Side-chain changes in a nanobody against a ribonuclease P protein

The site on this target, the protein component of ribonuclease P from Eubacteriales, mixes exposed aromatic rings with lysines and arginines. A binder has to cover the rings while accommodating the positive charges and backbone polar groups around them. All structures and binding effects here are model predictions, and experiments might show something different.

Target sequence: MKYTVSLKLNKDFKRLYYRGKFKASPVLVTYILKCRGKQCRMGITVSKKIGKAVVRNRVRRIIKAAYREVEPQFHLAGYDVVFVARSKAVEKKSTDISREMKKQLGALLAKK

Starting nanobody sequence: EVQLVESGGGLVQAGGSLRLSCVASGITFDPVQLAWYRQPPGNERDWVATIVEDRAFYADSVKGRFTVSRDNAKNTLYLQMNSLEPEDTATYYCWDKEYNIWGQGTLVTVSS

Computed backbone of the complex, before any changes:
């Protein structure tokens, strides 16, 4: 990820879920919140209902791969971004996830 | 139409426990973000807990005493309340952030 650092602190996830905007589909939920910094921070949530650890790690990897493809196409500097995996992501490839991710980010960032 | 109905409130002695339920009805209930709020008598509605998938967040005043969980098969959000204090007396509400829908509330009274 060229322009993005990890979102790590529980308080930052809490703030994003409390104040952020989101779009959802059966595959993926994307949260965003404009913050005061200049960096993009990105986190991924994959719940235990998705599957066992090996399945969850695969889902996390395909979301990361999708984000690497999608990040250069958007102006995400200063945003916190969290992706939440949903159950249908288990059957998807990174290209399927990137298509949905582009749609959701486009909708979230299109408003003036 | 999605509706939320809280139950499980009542009168309890200080130090006691209660479990609140919030049952959702509607077509397909697959919540993105759910929360518990409470309104003490004569006061504003205060945030208690939020759950996004299996990640939970709590107000400082309830950490270590309250646990939020959900059972998607039963369309139910739970709030387990332990070590109750008189200051926990309030009407408790569940909230679905995606639809901005509130339940009607369930009263919890903690006597000393």
């Amino acid at each position: 990820m060229k322009y993005t650092v990890s979102l790590k602190l529980n308080k930052d996830f809490k703030r994003l879920y409390y104040r952020g905007k989101f779009k959802a589909s059966p595959v993926l939920v994307t949260y965003i919140l404009k913050c005061r910094g200049k960096q993009c921070r990105m986190g991924i949530t994959v719940s235990k209902k998705i599957g066992k650890a090996v399945v969850r790690n695969r889902v996390r990897r395909i979301i990361k791969a999708a984000y690497r493809e999608v990040e250069p196409q958007f102006h995400l500097a200063g945003y916190d971004v969290v992706f939440v995996a949903r159950s249908k992501a288990v059957e998807k490839k990174s290209t399927d996830i990137s298509r949905e991710m582009k749609k959701q980010l486009g909708a979230l960032l299109a408003k003036k | 139409e999605v509706q939320l109905v809280e139950s499980g409130g009542g009168l309890v002695q200080a130090g006691g426990s209660l479990r609140l339920s919030c049952v959702a009805s509607g077509i397909t209930f697959d919540p993105v973000q759910l929360a518990w709020y409470r309104q003490p008598p004569g006061n504003e509605r205060d945030w208690v807990a939020t759950i996004v998938e299996d990640r939970a967040f709590y107000a400082d005043s309830v950490k270590g005493r309250f646990t939020v969980s959900r059972d998607n098969a039963k369309n139910t959000l739970y709030l387990q309340m332990n070590s109750l204090e008189p200051e926990d007396t309030a009407t408790y509400y569940c909230w679905d952030k995606e639809y901005n829908i509130w339940g009607q509330g369930t009263l919890v009274t903690v006597s000393s």

Numbering is sequential along each chain and follows no antibody scheme. At the start, the binder's CDR1 reaches target Y17, F22, V29, Y31, K49 and R86. CDR2 runs from the helix bearing F13, K14 and Y17 across to S47 and K49, while CDR3 meets F22 and the backbone of Y17 and Y18. Every change is in the binder, and each candidate is made from and compared with the best design so far.

1. Q33→D in CDR1 and D54→L in CDR2 are predicted to weaken binding greatly. Q33 lay against target Y17 and hydrogen-bonded to its backbone and to Y31, while D54 touched S47 and bonded to the K48 backbone. The candidate has no reliable placement on the target. Aspartate is shorter than glutamine and lacks its donor group, which may matter, but the changes cannot be separated.

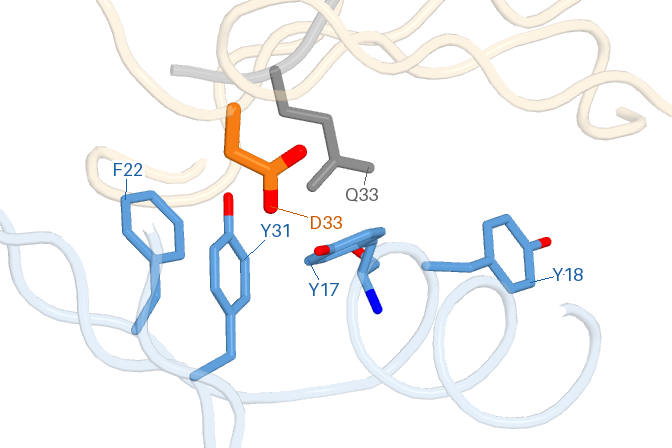
Q33→D beside target Y17, Y18, F22 and Y31, with the old side chain gray, the new one orange and target residues blue. These views use one predicted model apiece and draw its polar contacts as dashes; only those that persist from model to model count as bonds in the text.

2. With E53→F and R55→Q in CDR2 and K97→V in CDR3, predicted affinity is far lower. E53 formed a salt bridge with target K49, R55 rested on F13, and K97 bonded to the backbone of Y17 and Y18. No dependable binding mode emerges. Phenylalanine and valine cannot reproduce those polar interactions, a plausible cause.

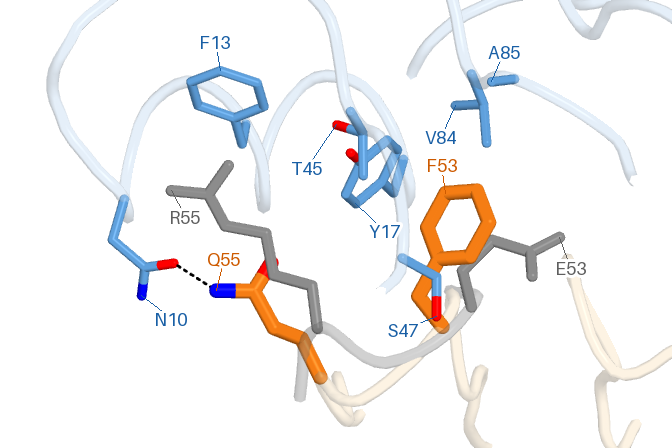
E53→F and R55→Q near target F13, Y17, S47 and V84.

3. The CDR2 pair V52→Y and E53→Q is computed to be strongly unfavorable. V52 sat against target Y17, and E53 engaged S47, V84 and K49. The new arrangement is uncertain, but tyrosine may crowd position 52, and glutamine gives up the charge that complemented K49.

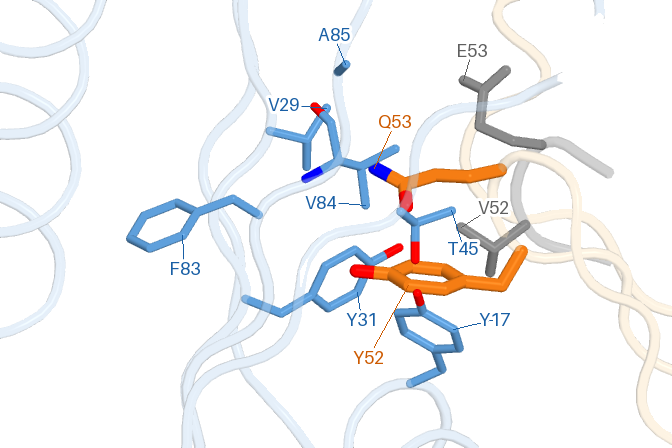
V52→Y and E53→Q laid onto the earlier design's pose, near target Y17, Y31 and V84.

4. D30→P in CDR1 is predicted to strengthen binding. Proline surrenders the salt bridges to target K49 and R86 but keeps the backbone hydrogen bond to R86. Binder F29 gains contact with A24 and S25, and V52 with Y31, although E53 loses its bridge to K49 and K97 its bond to the Y17 backbone. Proline may hold the loop in a shape worth more than the lost charge pairing. This becomes the best design so far.

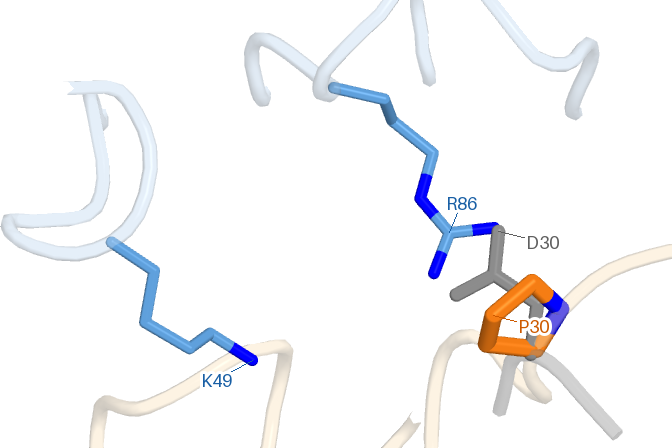
D30→P beside target K49 and R86.

5. Computed binding goes down sharply with P30→T, E53→K and D54→S. P30 bonded through its backbone to target R86, E53 had come to pair with that same arginine, and D54 hydrogen-bonded to S47. The candidate cannot be placed with confidence. Replacing both acids, one with a positive charge, probably suits this basic patch poorly.

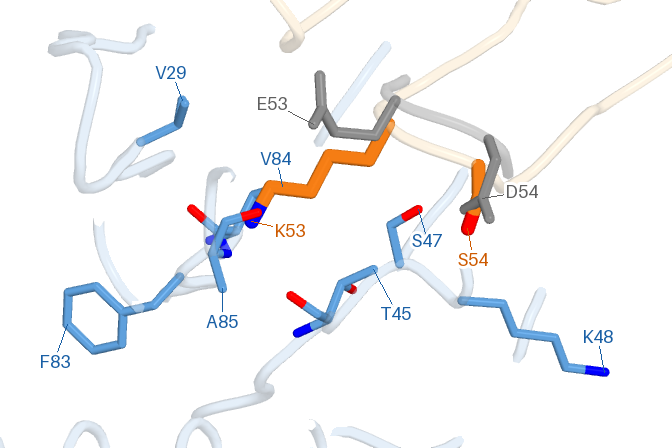
E53→K and D54→S laid onto the earlier design's pose, near target S47, K48 and V84.

6. A candidate carrying P30→W, V52→Y and R55→T is expected to be a much weaker binder. Besides the bond from P30 to target R86, V52 touched Y17 and Y31, and R55 engaged N10 and F13. Its position on the target is unresolved. Tyrosine at 52 again accompanies a large loss, consistent with limited room, though the other changes could be responsible.

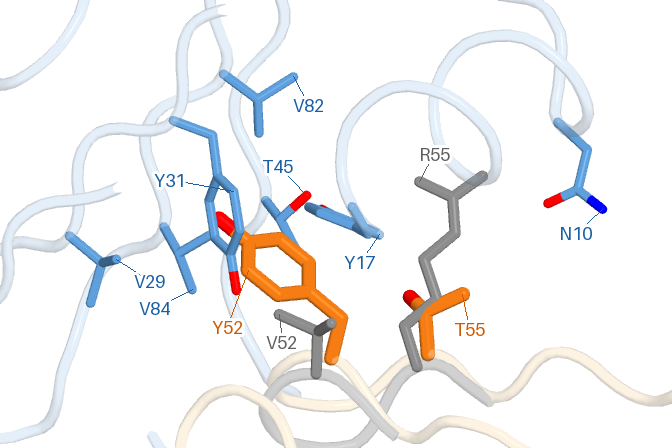
V52→Y and R55→T laid onto the earlier design's pose, near target N10, Y17 and Y31.

7. With R55→I in CDR2 and E98→Q in CDR3, predicted affinity is higher. Isoleucine gives up arginine's contacts with target N10 and F13 and only grazes T45, while Q98 lies on F22 as glutamate did. Binder E53 gains packing against R86, and D54 against K49. Removing a positive charge near a basic surface may help, but net charge is unchanged and neither change is isolated. Both are carried forward.

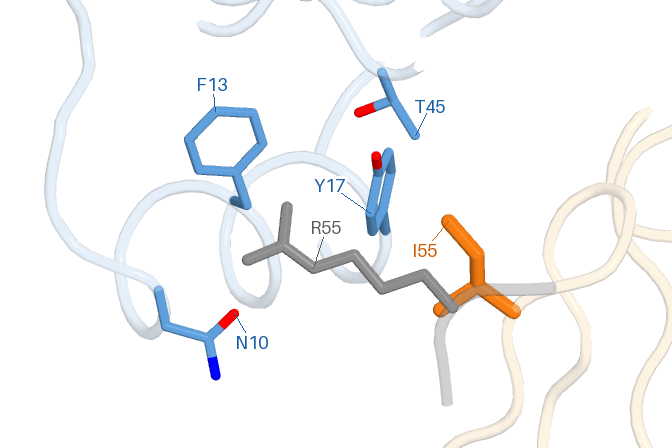
R55→I near target N10, F13, Y17 and T45.

8. F29→E in CDR1, with V52→T and A56→T in CDR2, is computed to be favorable. F29 covered target A24, S25 and P26, whereas glutamate just brushes P26. T52 keeps Y17 but leaves Y31, and position 56 has no steady contact before or after. Binder D54 moves from K49 to hydrogen-bond with and lie against Y17, and W47 gains Y18. Binder P31 loses a backbone bond to R86, but R70 no longer sits near that like charge. Better seating on the target's tyrosines may explain the gain, and all three changes are kept.

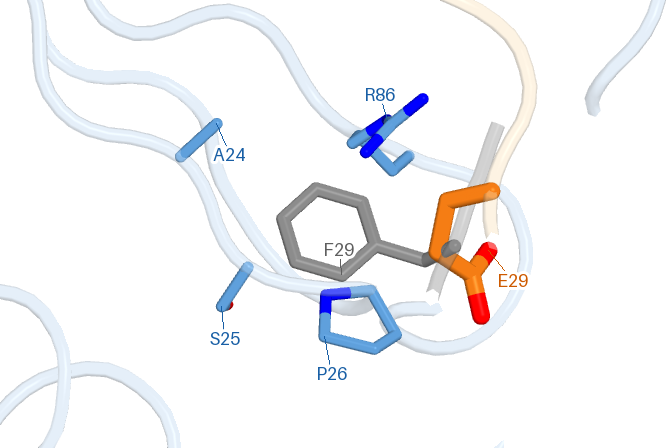
F29→E beside target A24, S25, P26 and R86.

9. The CDR2 changes I55→A and F57→Y are predicted to weaken binding substantially. In the best design so far, I55 rests on target K14 and Y17, and F57 spans K14, Y17 and Y18. Alanine hardly reaches Y17, and tyrosine loses Y18. Binder D54 also stops packing against Y17. New contacts from E53 to V84 and D54 to S47 apparently do not make up for thinner coverage of the helix.

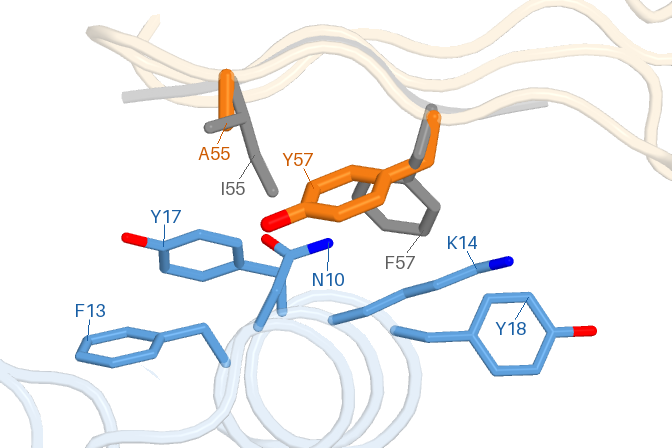
I55→A and F57→Y near target K14, Y17 and Y18.

10. Computed binding goes down steeply with T50→R and D54→S in CDR2. Where threonine scarcely met target Y18, arginine lies against it and bonds to its backbone. Serine, however, loses aspartate's hydrogen bond to Y17 and only skims Y17 and T45, and binder T52 also leaves Y17. The gain at Y18 seems not to offset the looser hold on Y17.

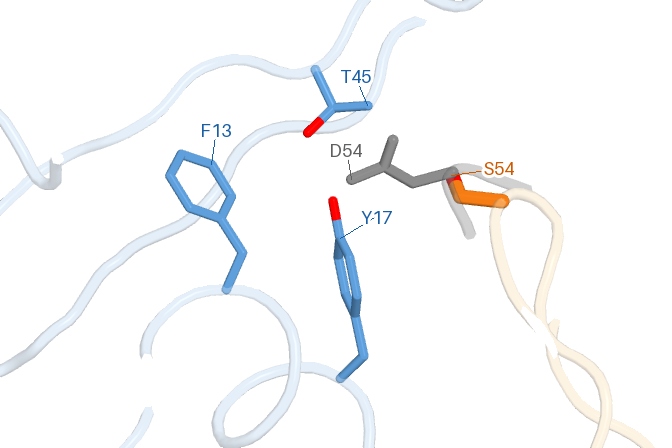
D54→S near target F13, Y17 and T45.

11. Combining F57→Y with K97→V gives a far lower predicted affinity. F57 covered target K14, Y17 and Y18, while K97 lay on F22 and hydrogen-bonded to the backbone of Y17, Y18 and G20. No trustworthy complex is obtained. Valine has no side-chain donor for that backbone, although the tyrosine may also contribute.

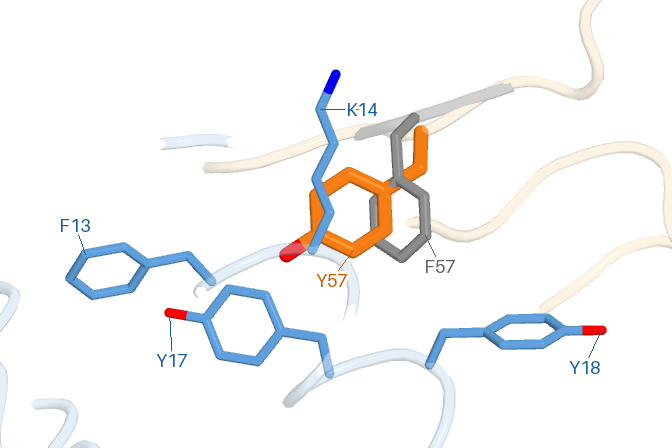
F57→Y laid onto the earlier design's pose, near target K14, Y17 and Y18.

12. T52→S with F57→Y is computed to be highly unfavorable. Both original residues touched target Y17, and the new contacts cannot be assigned reliably. Serine removes a methyl group and tyrosine adds a hydroxyl, so the result suggests that packing around this helix is sensitive to small alterations.

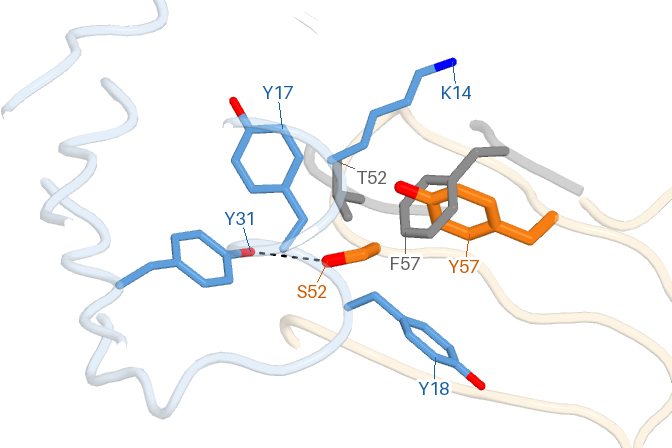
T52→S and F57→Y near target K14, Y17, Y18 and Y31.

13. With I55→R and F57→Y, the nanobody is expected to be a far weaker binder. Arginine regains its hydrogen bond to target N10 and touches F13 and Y17, but lacks isoleucine's contact with K14. Y57 again misses Y18. Binder W47 loses Y18 too, D54 its packing on Y17, and Q33 its contact with F22, while E53 gains V84. Reduced coverage of the aromatic rings is a likely explanation.

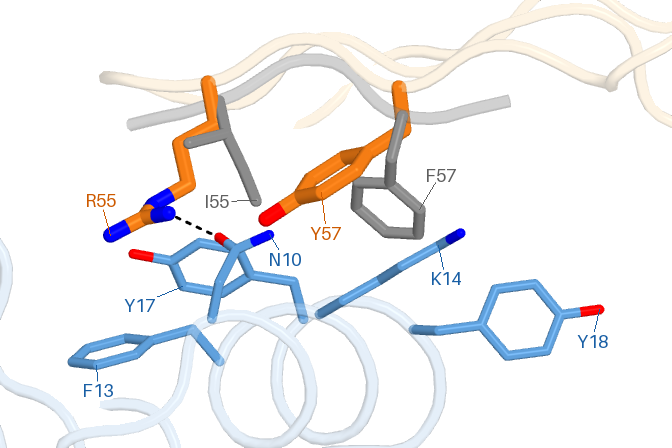
I55→R and F57→Y near target N10, F13, K14, Y17 and Y18.

14. K97→F alone is predicted to weaken binding severely, and it leaves the binding mode undefined. Lysine's aliphatic stem can lie along target F22 while its amine donates to backbone carbonyls at Y17, Y18 and G20, where the helix ends. Phenylalanine offers only a nonpolar surface. This isolated change supports a need for the amine, as do the losses seen with valine.

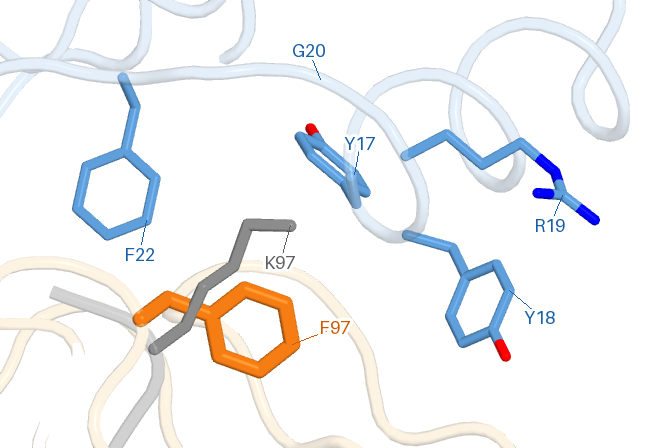
K97→F beside target Y17, Y18, G20 and F22.

15. Predicted affinity is much lower with V32→F in CDR1 and K97→I. V32 fitted against target F22 and V29, and K97 bonded to the helix end. The candidate finds no convincing position. Isoleucine is another nonpolar replacement for the lysine, which could suffice to explain the loss, so the effect of a ring at 32 remains unknown.

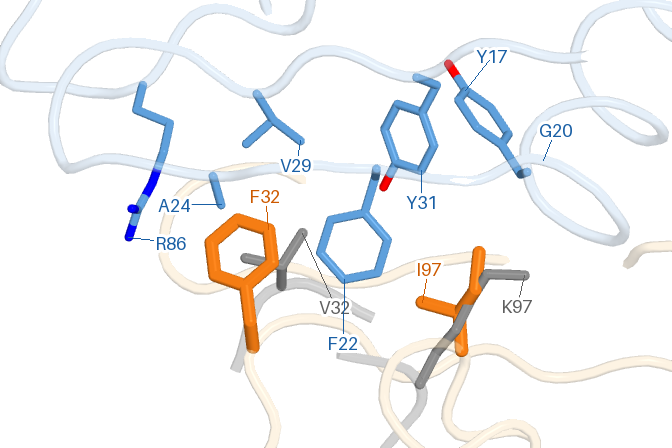
V32→F and K97→I near target Y17, G20, F22 and V29.

16. D54→N and F57→S are computed to be very unfavorable. D54 hydrogen-bonded to target Y17 and touched T45, and F57 covered K14, Y17 and Y18. The resulting geometry is unreliable. Asparagine keeps aspartate's size without its charge, and serine removes the whole ring, so either could loosen the hold on the helix.

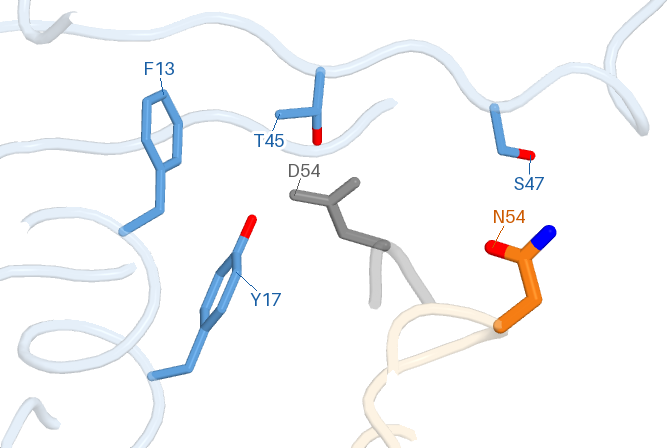
D54→N laid onto the earlier design's pose, near target Y17, T45 and S47.

17. With E53→D and I55→L, computed binding goes down by a wide margin. E53 formed salt bridges with target K49 and R86, and I55 rested on K14 and Y17. No well-defined complex results. Aspartate keeps the charge with less reach, and leucine moves a branch point, suggesting that geometry matters along with chemical class.

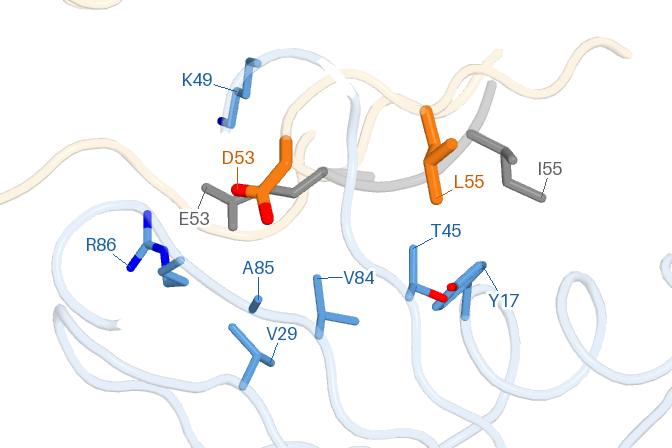
E53→D and I55→L near target Y17, K49 and R86.

The best design overall is candidate 8, which differs from the start by F29→E, D30→P, V52→T, R55→I, A56→T and E98→Q. It is expected to be a far stronger binder than the starting nanobody, and its interface is predicted with confidence.

Final sequence: EVQLVESGGGLVQAGGSLRLSCVASGITEPPVQLAWYRQPPGNERDWVATITEDITFYADSVKGRFTVSRDNAKNTLYLQMNSLEPEDTATYYCWDKQYNIWGQGTLVTVSS

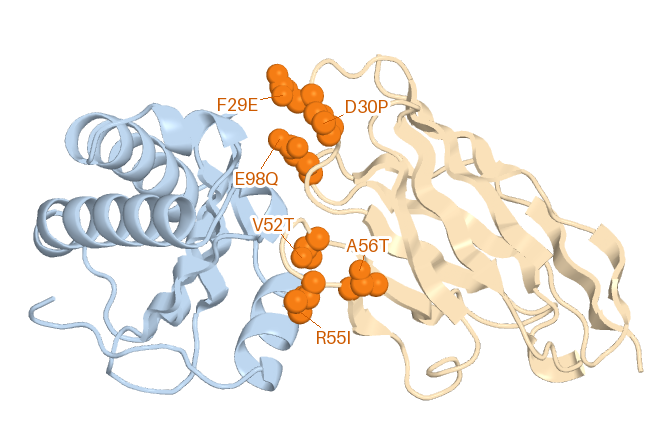
The final complex, with the target pale blue, the binder pale orange and side chains that differ from the start as orange spheres.

The predictions favor a binder that closely covers target K14, Y17 and Y18. That means a compact, branched residue at binder position 52, isoleucine at 55, phenylalanine at 57 and the framework W47, with D54 hydrogen-bonding to Y17. Binder V32, Q33 and Q98 surround target F22, and Q33 also bonds to Y31 and the Y17 backbone. The target's basic patch is best met by a full-length glutamate at 53 bridging K49 and R86, with proline at 30 keeping a backbone bond to R86. At 97, the predictions favor lysine, which can both lie on F22 and donate to the helix end.

They disfavor nonpolar residues at 97, tyrosine at 52 or 57, and replacement of the acids at 53 and 54. Only D30→P and K97→F are tested alone, so the other preferences are inferred from combined changes and from contacts. Extra salt bridges or hydrogen bonds do not by themselves raise predicted affinity, and appear to be a poor trade when they cost coverage of Y17 and Y18.